The target is a DNA-binding phage protein from Clostridium.

Target sequence: MKTIGRKIEERLQELDLSQKDLADKVNVTEATISRYITGTRSPRGEILSRIAVALGLTTDYLLGNESMENDIKLIVNKKYDDISKVFNKKGLSLDNIDSDEFETILDMYILAKGIKKD

Starting binder: SDKEKKEELLYERIIALGMVYQNLFNRTEKYVNEDDKKIQRKALKKIRKQLKKLKKKFKKVKKKSKDPDNIDYAEIFMDDIDDLIDKIDLVLA

Here is the predicted structure of the unmutated complex.
């Protein structure tokens, strides 16, 4: 599976275009294109659309995992909602719990689950 | 196999970190609507730090994984984290 950055880089090679050429076409700096390619920043909104047009690609292709994105976010949201319901039964809201503390609770659950997998 | 078990554990790690992201997202929504600017700024600065730390944890999972699906999942959340940080930066500006 390819990242957005790898797709951009490979398409530039196919078109014999430099990172500077792409930056000029989409009106951003070459450093910004480098960050998209290395994955230290992801293109968004209008910039993503301009990159897709410049490379002769679709935003769906560049995102590469629209169905996969929906699947993973649905799974996460359902599990979060299930935990939220347990907290609500105790009169607590997950929105009021510090995220570092929540992560610690989840880490303990994962560790306990690993012990039970014997 | 051991490789399959490792990727299953990395997948479970992605789910857990994704739930931490959801918690941070919900807390961000709460505090962007906060009327007391002192409380708002303090909470959002803390959330911003936690998001940066969370992004590093997703990056570490991506580096450890050889499963293309797990790599893509980590990248999806890293992109969402960037979006949320940008939103926070606009409010704090």
């Amino acid at each position: 599976m390819k990242t957005i950055g790898r797709k951009i880089e490979e398409r530039l090679q196919e078109l014999d275009l430099s990172q500077k050429d792409l930056a000029d076409k989409v009106n951003v700096t070459e450093a910004t294109i480098s960050r998209y390619i290395t994955g230290t920043r992801s293109p968004r909104g209008e910039i993503l659309s301009r990159i897709a047009v410049a490379l002769g690609l679709t935003t769906d292709y560049l995102l590469g995992n629209e169905s996969m994105e929906n699947d993973i976010k649905l799974i996460v949201n359902k599990k979060y909602d299930d935990i939220s319901k347990v907290f609500n039964k105790k009169g607590l809201s997950l929105d009021n719990i510090d995220s570092d503390e929540f992560e610690t609770i989840l880490d303990m659950y994962i560790l306990a689950k690993g012990i039970k997998k014997d | 196999s051991d490789k399959e078990k490792k990727e299953e554990l990395l997948y479970e790690r992605i789910i857990a970190l994704g739930m931490v992201y959801q918690n941070l997202f919900n807390r961000t929504e709460k505090y962007v609507n906060e009327d007391d600017k002192k409380i708002q700024r303090k909470a959002l600065k803390k959330i911003r730090k936690q998001l940066k730390k969370l992004k590093k944890k997703f990056k570490k999972v991506k580096k450890k994984s050889k499963d293309p699906d797990n790599i893509d999942y980590a990248e999806i959340f890293m992109d969402d984290i960037d979006d949320l940080i940008d939103k926070i930066d606009l409010v704090l500006a």

Every structure and outcome here is computed, and none has been confirmed by experiment.

The first design makes the replacement E12Q in helix 1, where the binder's glutamate pairs with target K113. Relative to the parent, the best design so far, it is likely neutral for binding. Q12 holds no steady contact, so the salt bridge seems dispensable. The parent stays.

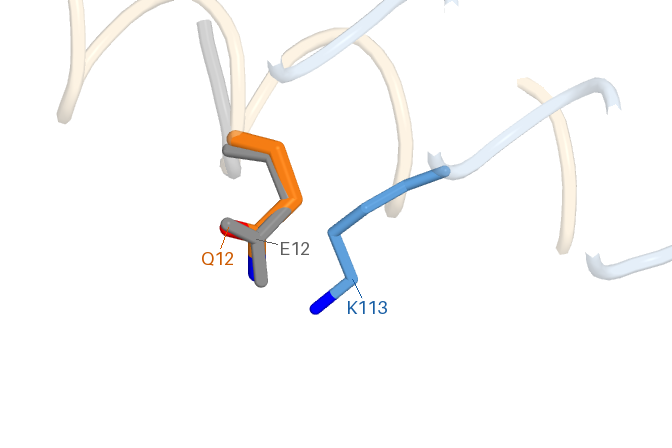
E12Q beside target K113, with the old side chain gray, the new one orange and the target's residues blue. Throughout, dashed lines are the polar contacts of just the one model drawn; only those that persist from model to model count as bonds in the text.

D80S, in helix 3, replaces an aspartate paired with target K73. The variant looks neither better nor worse than the parent in predicted binding and is set aside. Serine hydrogen-bonds to the same lysine, which may compensate for the lost charge.

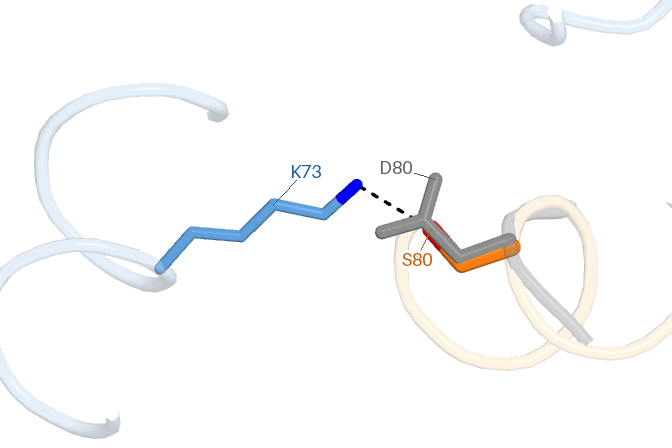
D80S and target K73, with the old binder laid onto the new pose.

Also in helix 3, D69 rests against target M68. Once D69N is made, the modelled interaction is preserved, and the parent stays. The similarly shaped asparagine keeps the contact, which apparently needs no charge.

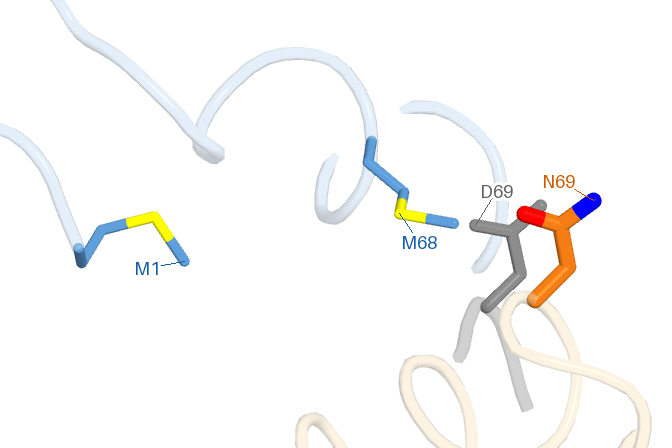
D69N with target M1 and M68.

The next design combines M19I and D79H. Binder M19, in helix 1, lies among target K79, Y80, I83, F102 and L106, while binder D79, in helix 3, hydrogen-bonds to target S42. The pair is a predicted loss for binding and is dropped. I19 misses Y80, and H79 has no steady partner, although binder N26 gains a hydrogen bond to Y80. The shorter, branched isoleucine may fill this hydrophobic site less well, but either replacement could be responsible.

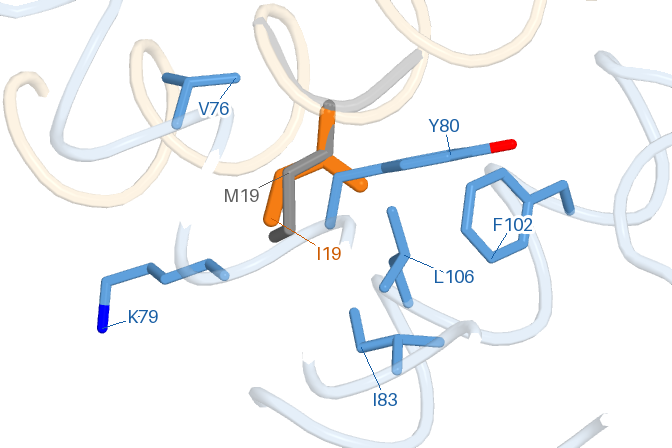
M19I among target V76, K79, Y80, I83, F102 and L106, with the old binder laid onto the new pose.

P68Q and D83S alter two helix 3 residues, a proline with no steady contact and an aspartate paired with target R44. They have no evident effect on predicted binding, and the parent stays. Neither new residue engages the target, suggesting that the R44 bridge contributes little.

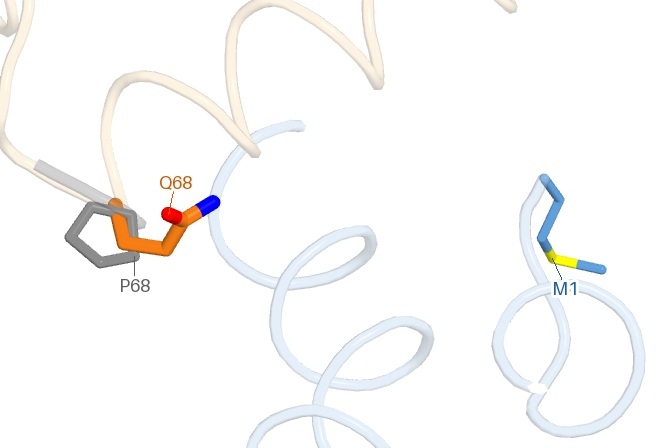
P68Q with target M1.

A16K and N23K both fall in helix 1. A16 touches target L106, while N23 contacts target F102 and hydrogen-bonds to Y80, S99 and the L94 backbone. The pair is likely detrimental to binding and is not kept. K16 forms salt bridges with target E103 and D107, but binder R13 loses its own to D107. K23 trades the asparagine's hydrogen bonds for one to the target's I97 backbone. The lysines may be competing with R13 and placing charge against nonpolar surface, though their effects cannot be separated.

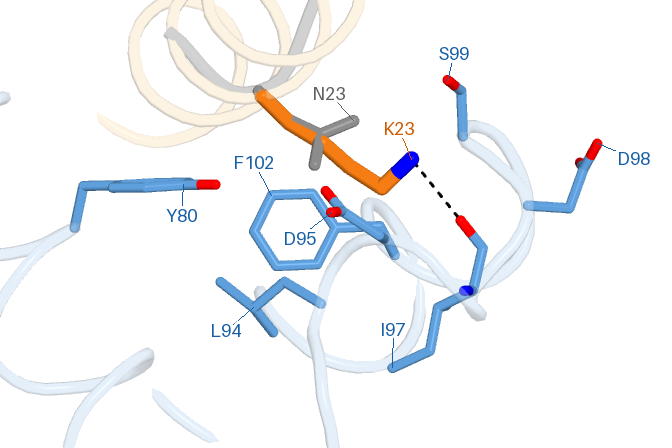
N23K among target Y80, L94, D95, I97, D98, S99 and F102, with the old binder laid onto the new pose.

N23M replaces the same hydrogen-bonding asparagine, together with E75S in helix 3, where the glutamate only grazes target T3. The variant looks like a better binder in the prediction and becomes the parent. M23 nestles against target Y80, L94, S99 and F102, and S75 meets target Y61. Methionine plausibly suits its largely hydrophobic surroundings, and serine may let helix 3 settle closer, but the credit cannot be divided.

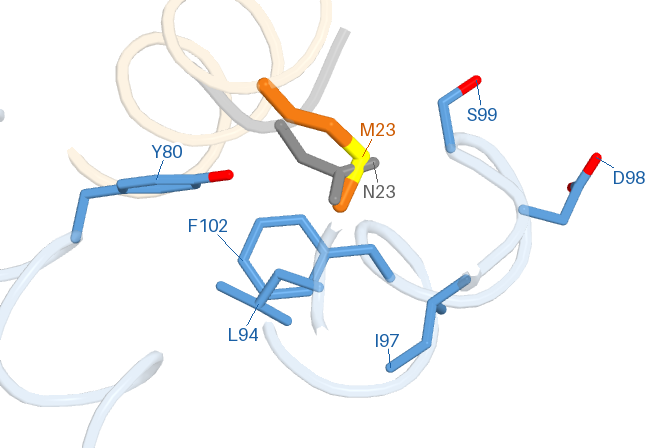
N23M among target Y80, L94, I97, D98, S99 and F102.

G18, in helix 1, brushes target V76, and D82, in helix 3, now pairs with target K2. Once G18V and D82S are made, the predicted interaction is severely undermined, and the parent stays. The variant has no reliable placement on the target, so contacts cannot explain the result. Valine may not fit where glycine sat, or the lost salt bridge may matter.

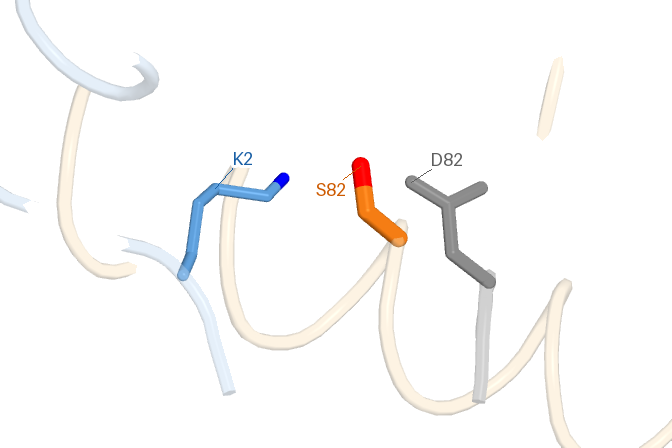
D82S and target K2, with the variant laid onto the parent's pose.

K59R and K62G change helix 2. K59 skims target E14, while K62 pairs with E14 but also lies near the positive target R11. The replacements are predicted to be binding-neutral and are left behind. Neither new residue holds a contact, and removing an attraction along with a repulsion may roughly balance out.

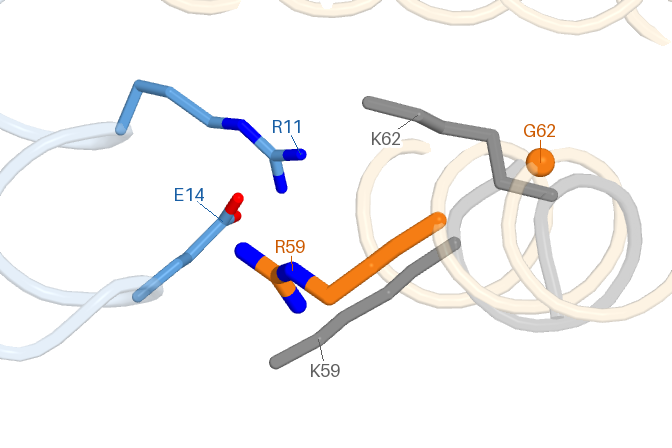
K62G and K59R with target R11 and E14.

K5E and A16S alter helix 1, where K5 just reaches target D118 and A16 touches target L106. The calculation shows essentially no effect on binding, so the parent stays. E5 puts like charges together, perhaps harmlessly at the edge of the interface, and the small serine keeps the L106 contact.

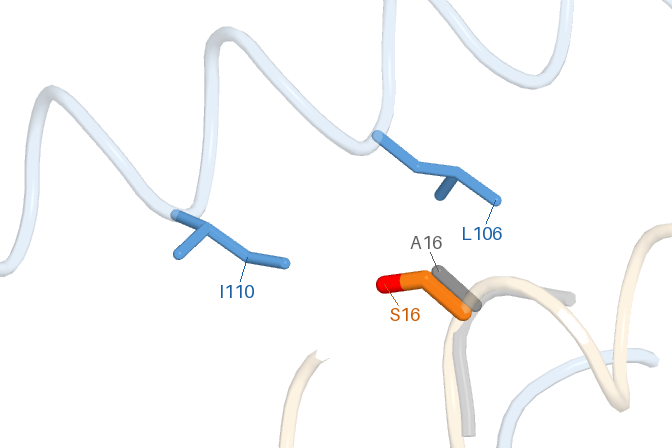
A16S with target L106 and I110.

K5I replaces that same outlying lysine, and R13P replaces a helix 1 arginine that bridges target E103 and D107. The pair is likely very detrimental to binding and is discarded. No dependable complex emerges from which to read contacts. Proline is the likelier cause, since it removes both salt bridges and lacks the backbone NH that a helix uses for hydrogen bonding.

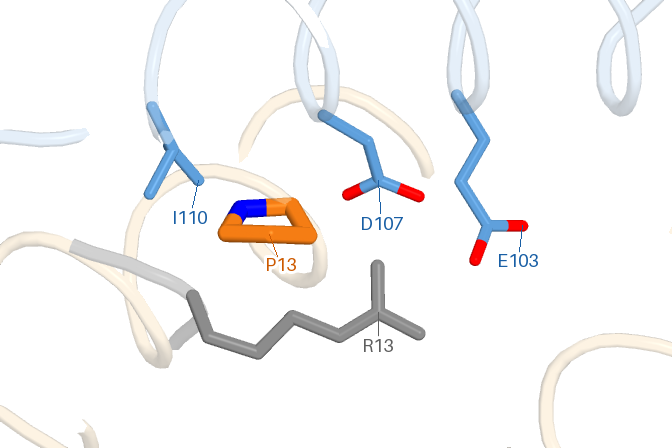
R13P with target E103, D107 and I110, the variant laid onto the parent's pose.

E12I and M19F come together in helix 1. E12 touches target I110 and pairs with K113, while M19 occupies the hydrophobic site around target F102. The variant looks like a far worse binder in the model, and the parent stays. I12 leans on I110 and K113. F19 keeps methionine's partners and adds target V76, but binder I15 loses target V76 and K79, and binder M23 loses L94. The rigid ring may be displacing its neighbors, though it is not tested alone.

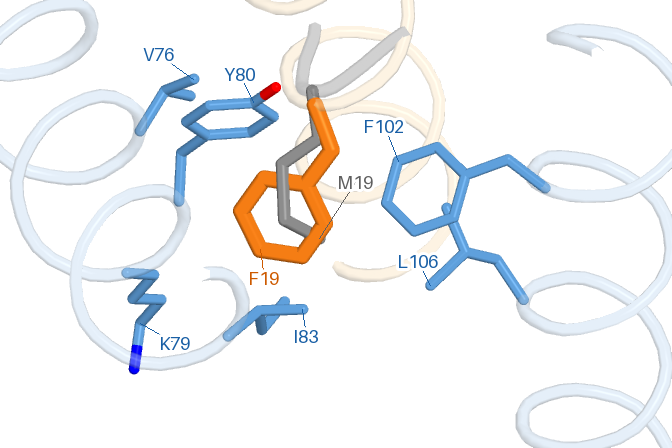
M19F among target V76, K79, Y80, I83, F102 and L106.

D69N returns, now with D72T, both in helix 3. D69 lightly touches target T58 and M68, while D72 hydrogen-bonds to T58 and lies against Y61 and M68. Once both are made, the modelled interaction is strengthened, and this design becomes the parent. N69 rests on M68, and T72 keeps Y61 and M68 but gives up the hydrogen bonds. D69N alone was neutral on an earlier parent, which suggests, without proving, that the gain comes from removing the charge at position 72 from nonpolar surroundings.

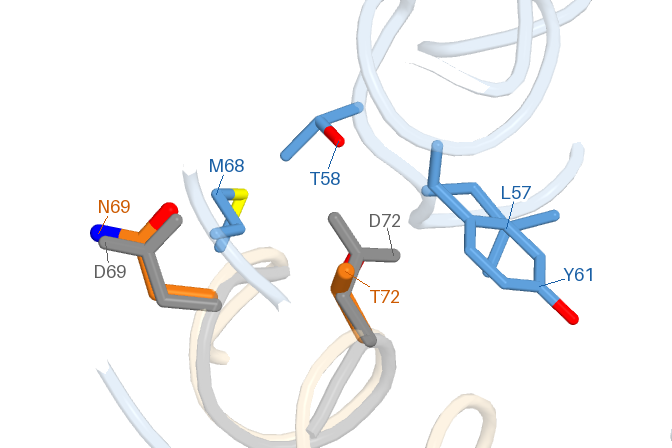
D72T and D69N with target L57, T58, Y61 and M68.

E12P and K59V replace the helix 1 glutamate that contacts target I110 and K113 and the helix 2 lysine that skims target E14. They are computed to be binding-neutral and are not carried forward. P12 retains I110, and V59 has no steady contact. The K113 bridge again seems expendable, and the contacts do not explain why the helix tolerates proline here.

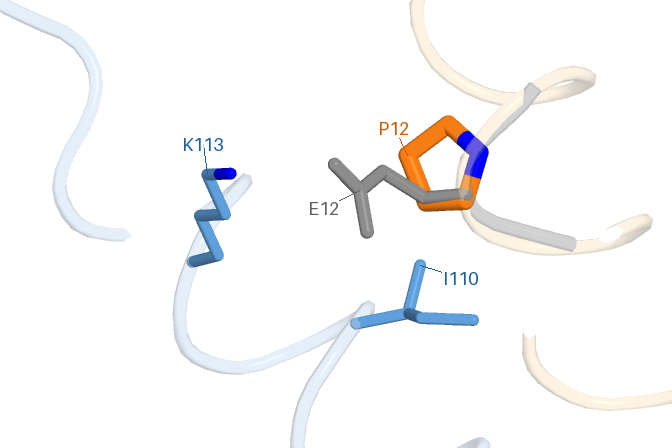
E12P with target I110 and K113.

T72V exchanges a hydroxyl for a methyl group on the residue lying against target Y61 and M68. Its predicted effect on binding is favorable, and the variant becomes the parent. V72 keeps both contacts and adds target L57 and T58. Because valine and threonine have nearly the same shape, the gain probably reflects a preference for a nonpolar side chain.

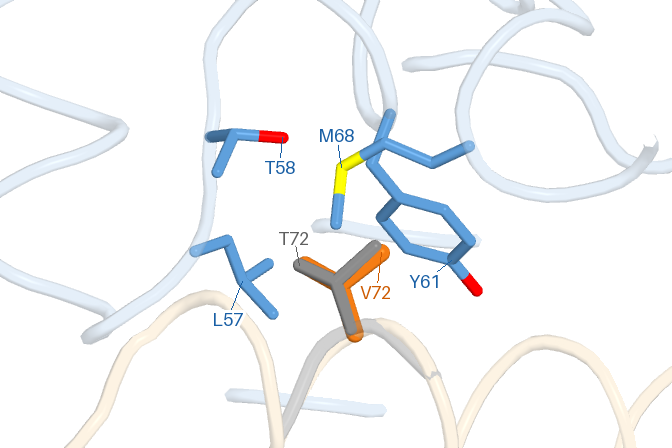
T72V among target L57, T58, Y61 and M68.

F77Q replaces a helix 3 phenylalanine that covers target I72 and V76. It is likely highly detrimental to binding, and the parent stays. Q77 finds no steady partner, binder I15 loses target I72, and binder V72 and Y73 both lose target M68. The ring appears to anchor a hydrophobic cluster shared by helices 1 and 3, a role that a polar amide cannot fill.

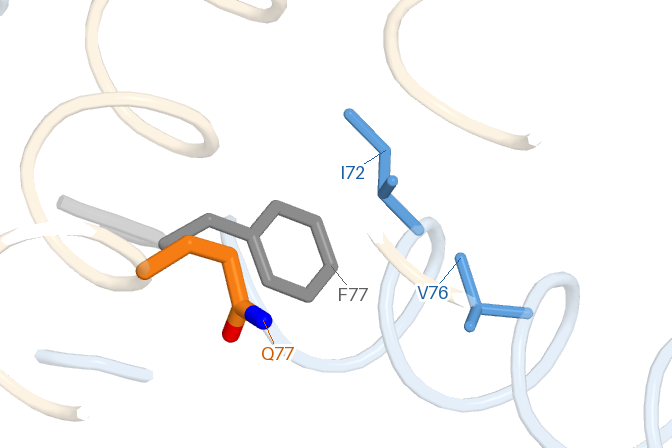
F77Q with target I72 and V76.

Y11L changes a helix 1 tyrosine resting on target I72, and K57R a helix 2 lysine paired with target D100 and E103. The variant looks comparable to the parent in predicted binding and is set aside. L11 scarcely reaches I72, binder I15 shifts from target I72 to I75, and R57 keeps only E103. Both sites seem to allow some change when hydrophobicity and charge are conserved.

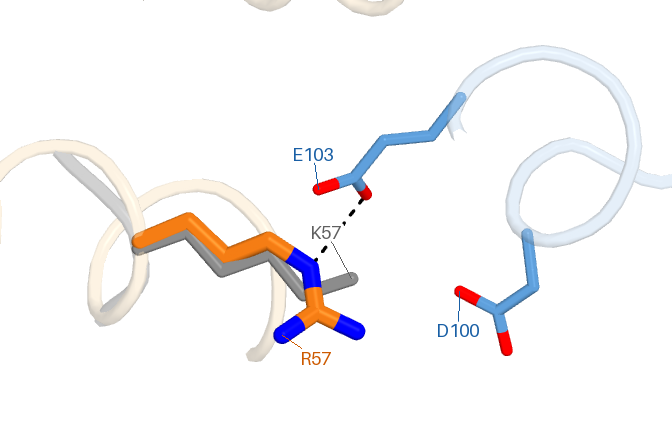
K57R with target D100 and E103.

In helix 3, I71 grazes target R11, G56 and L57, and Y73 lies on target M68 and I72. Once I71F and Y73Q are made, the predicted interaction is undermined, and the parent stays. F71 makes fuller contact with R11 and L57, but Q73 keeps only I72. Binder Y11 and I15 also lose target I72, and binder N69 loses M68. Removing the tyrosine ring may loosen the cluster, or the bulkier F71 may shift the helix.

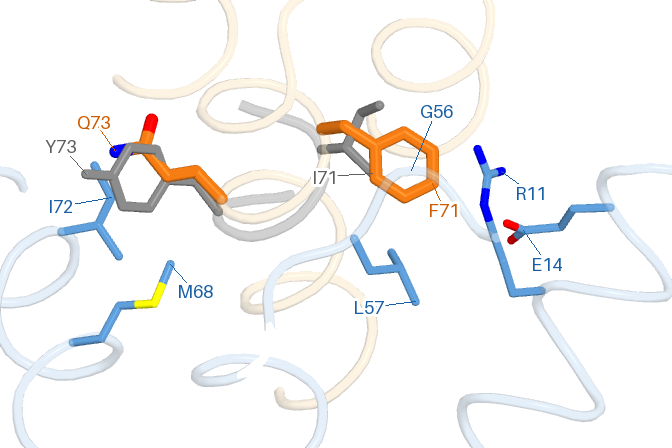
I71F and Y73Q with target R11, E14, G56, L57, M68 and I72.

The best design overall is the T72V variant, which differs from the start by N23M, D69N, D72V and E75S. It is predicted to bind far better than the starting design, with a confidently modelled interface.

Final binder: SDKEKKEELLYERIIALGMVYQMLFNRTEKYVNEDDKKIQRKALKKIRKQLKKLKKKFKKVKKKSKDPNNIVYASIFMDDIDDLIDKIDLVLA

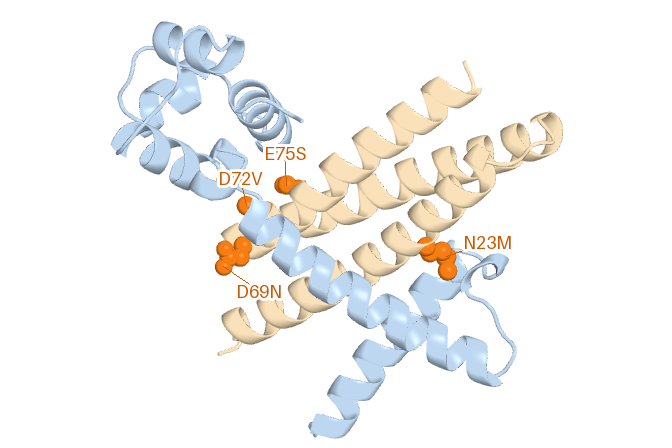
The final complex, with the target pale blue, the binder pale orange and the side chains that differ from the start as orange spheres.

The predictions favor a binder that covers two hydrophobic areas of this target. Helix 1 serves the one formed by target Y80, I83, L94, F102 and L106, with flexible methionines at 19 and 23 and a small residue at 16. Helix 3 serves the one running from target L57 and Y61 to M68, I72 and V76, with valine at 72, phenylalanine at 77 and probably tyrosine at 73. The evidence is clearest for 72 and 77, where replacements were made singly.

Among charged residues, R13 seems worth keeping opposite target E103 and D107, whereas the salt bridges from binder positions 12, 62, 80 and 83 appear optional. The predictions argue against polar side chains at 72 and 77. Less certainly, since each came with a second replacement, they also disfavor proline at 13, lysine at 16 or 23, valine at 18, and a branched or aromatic residue at 19.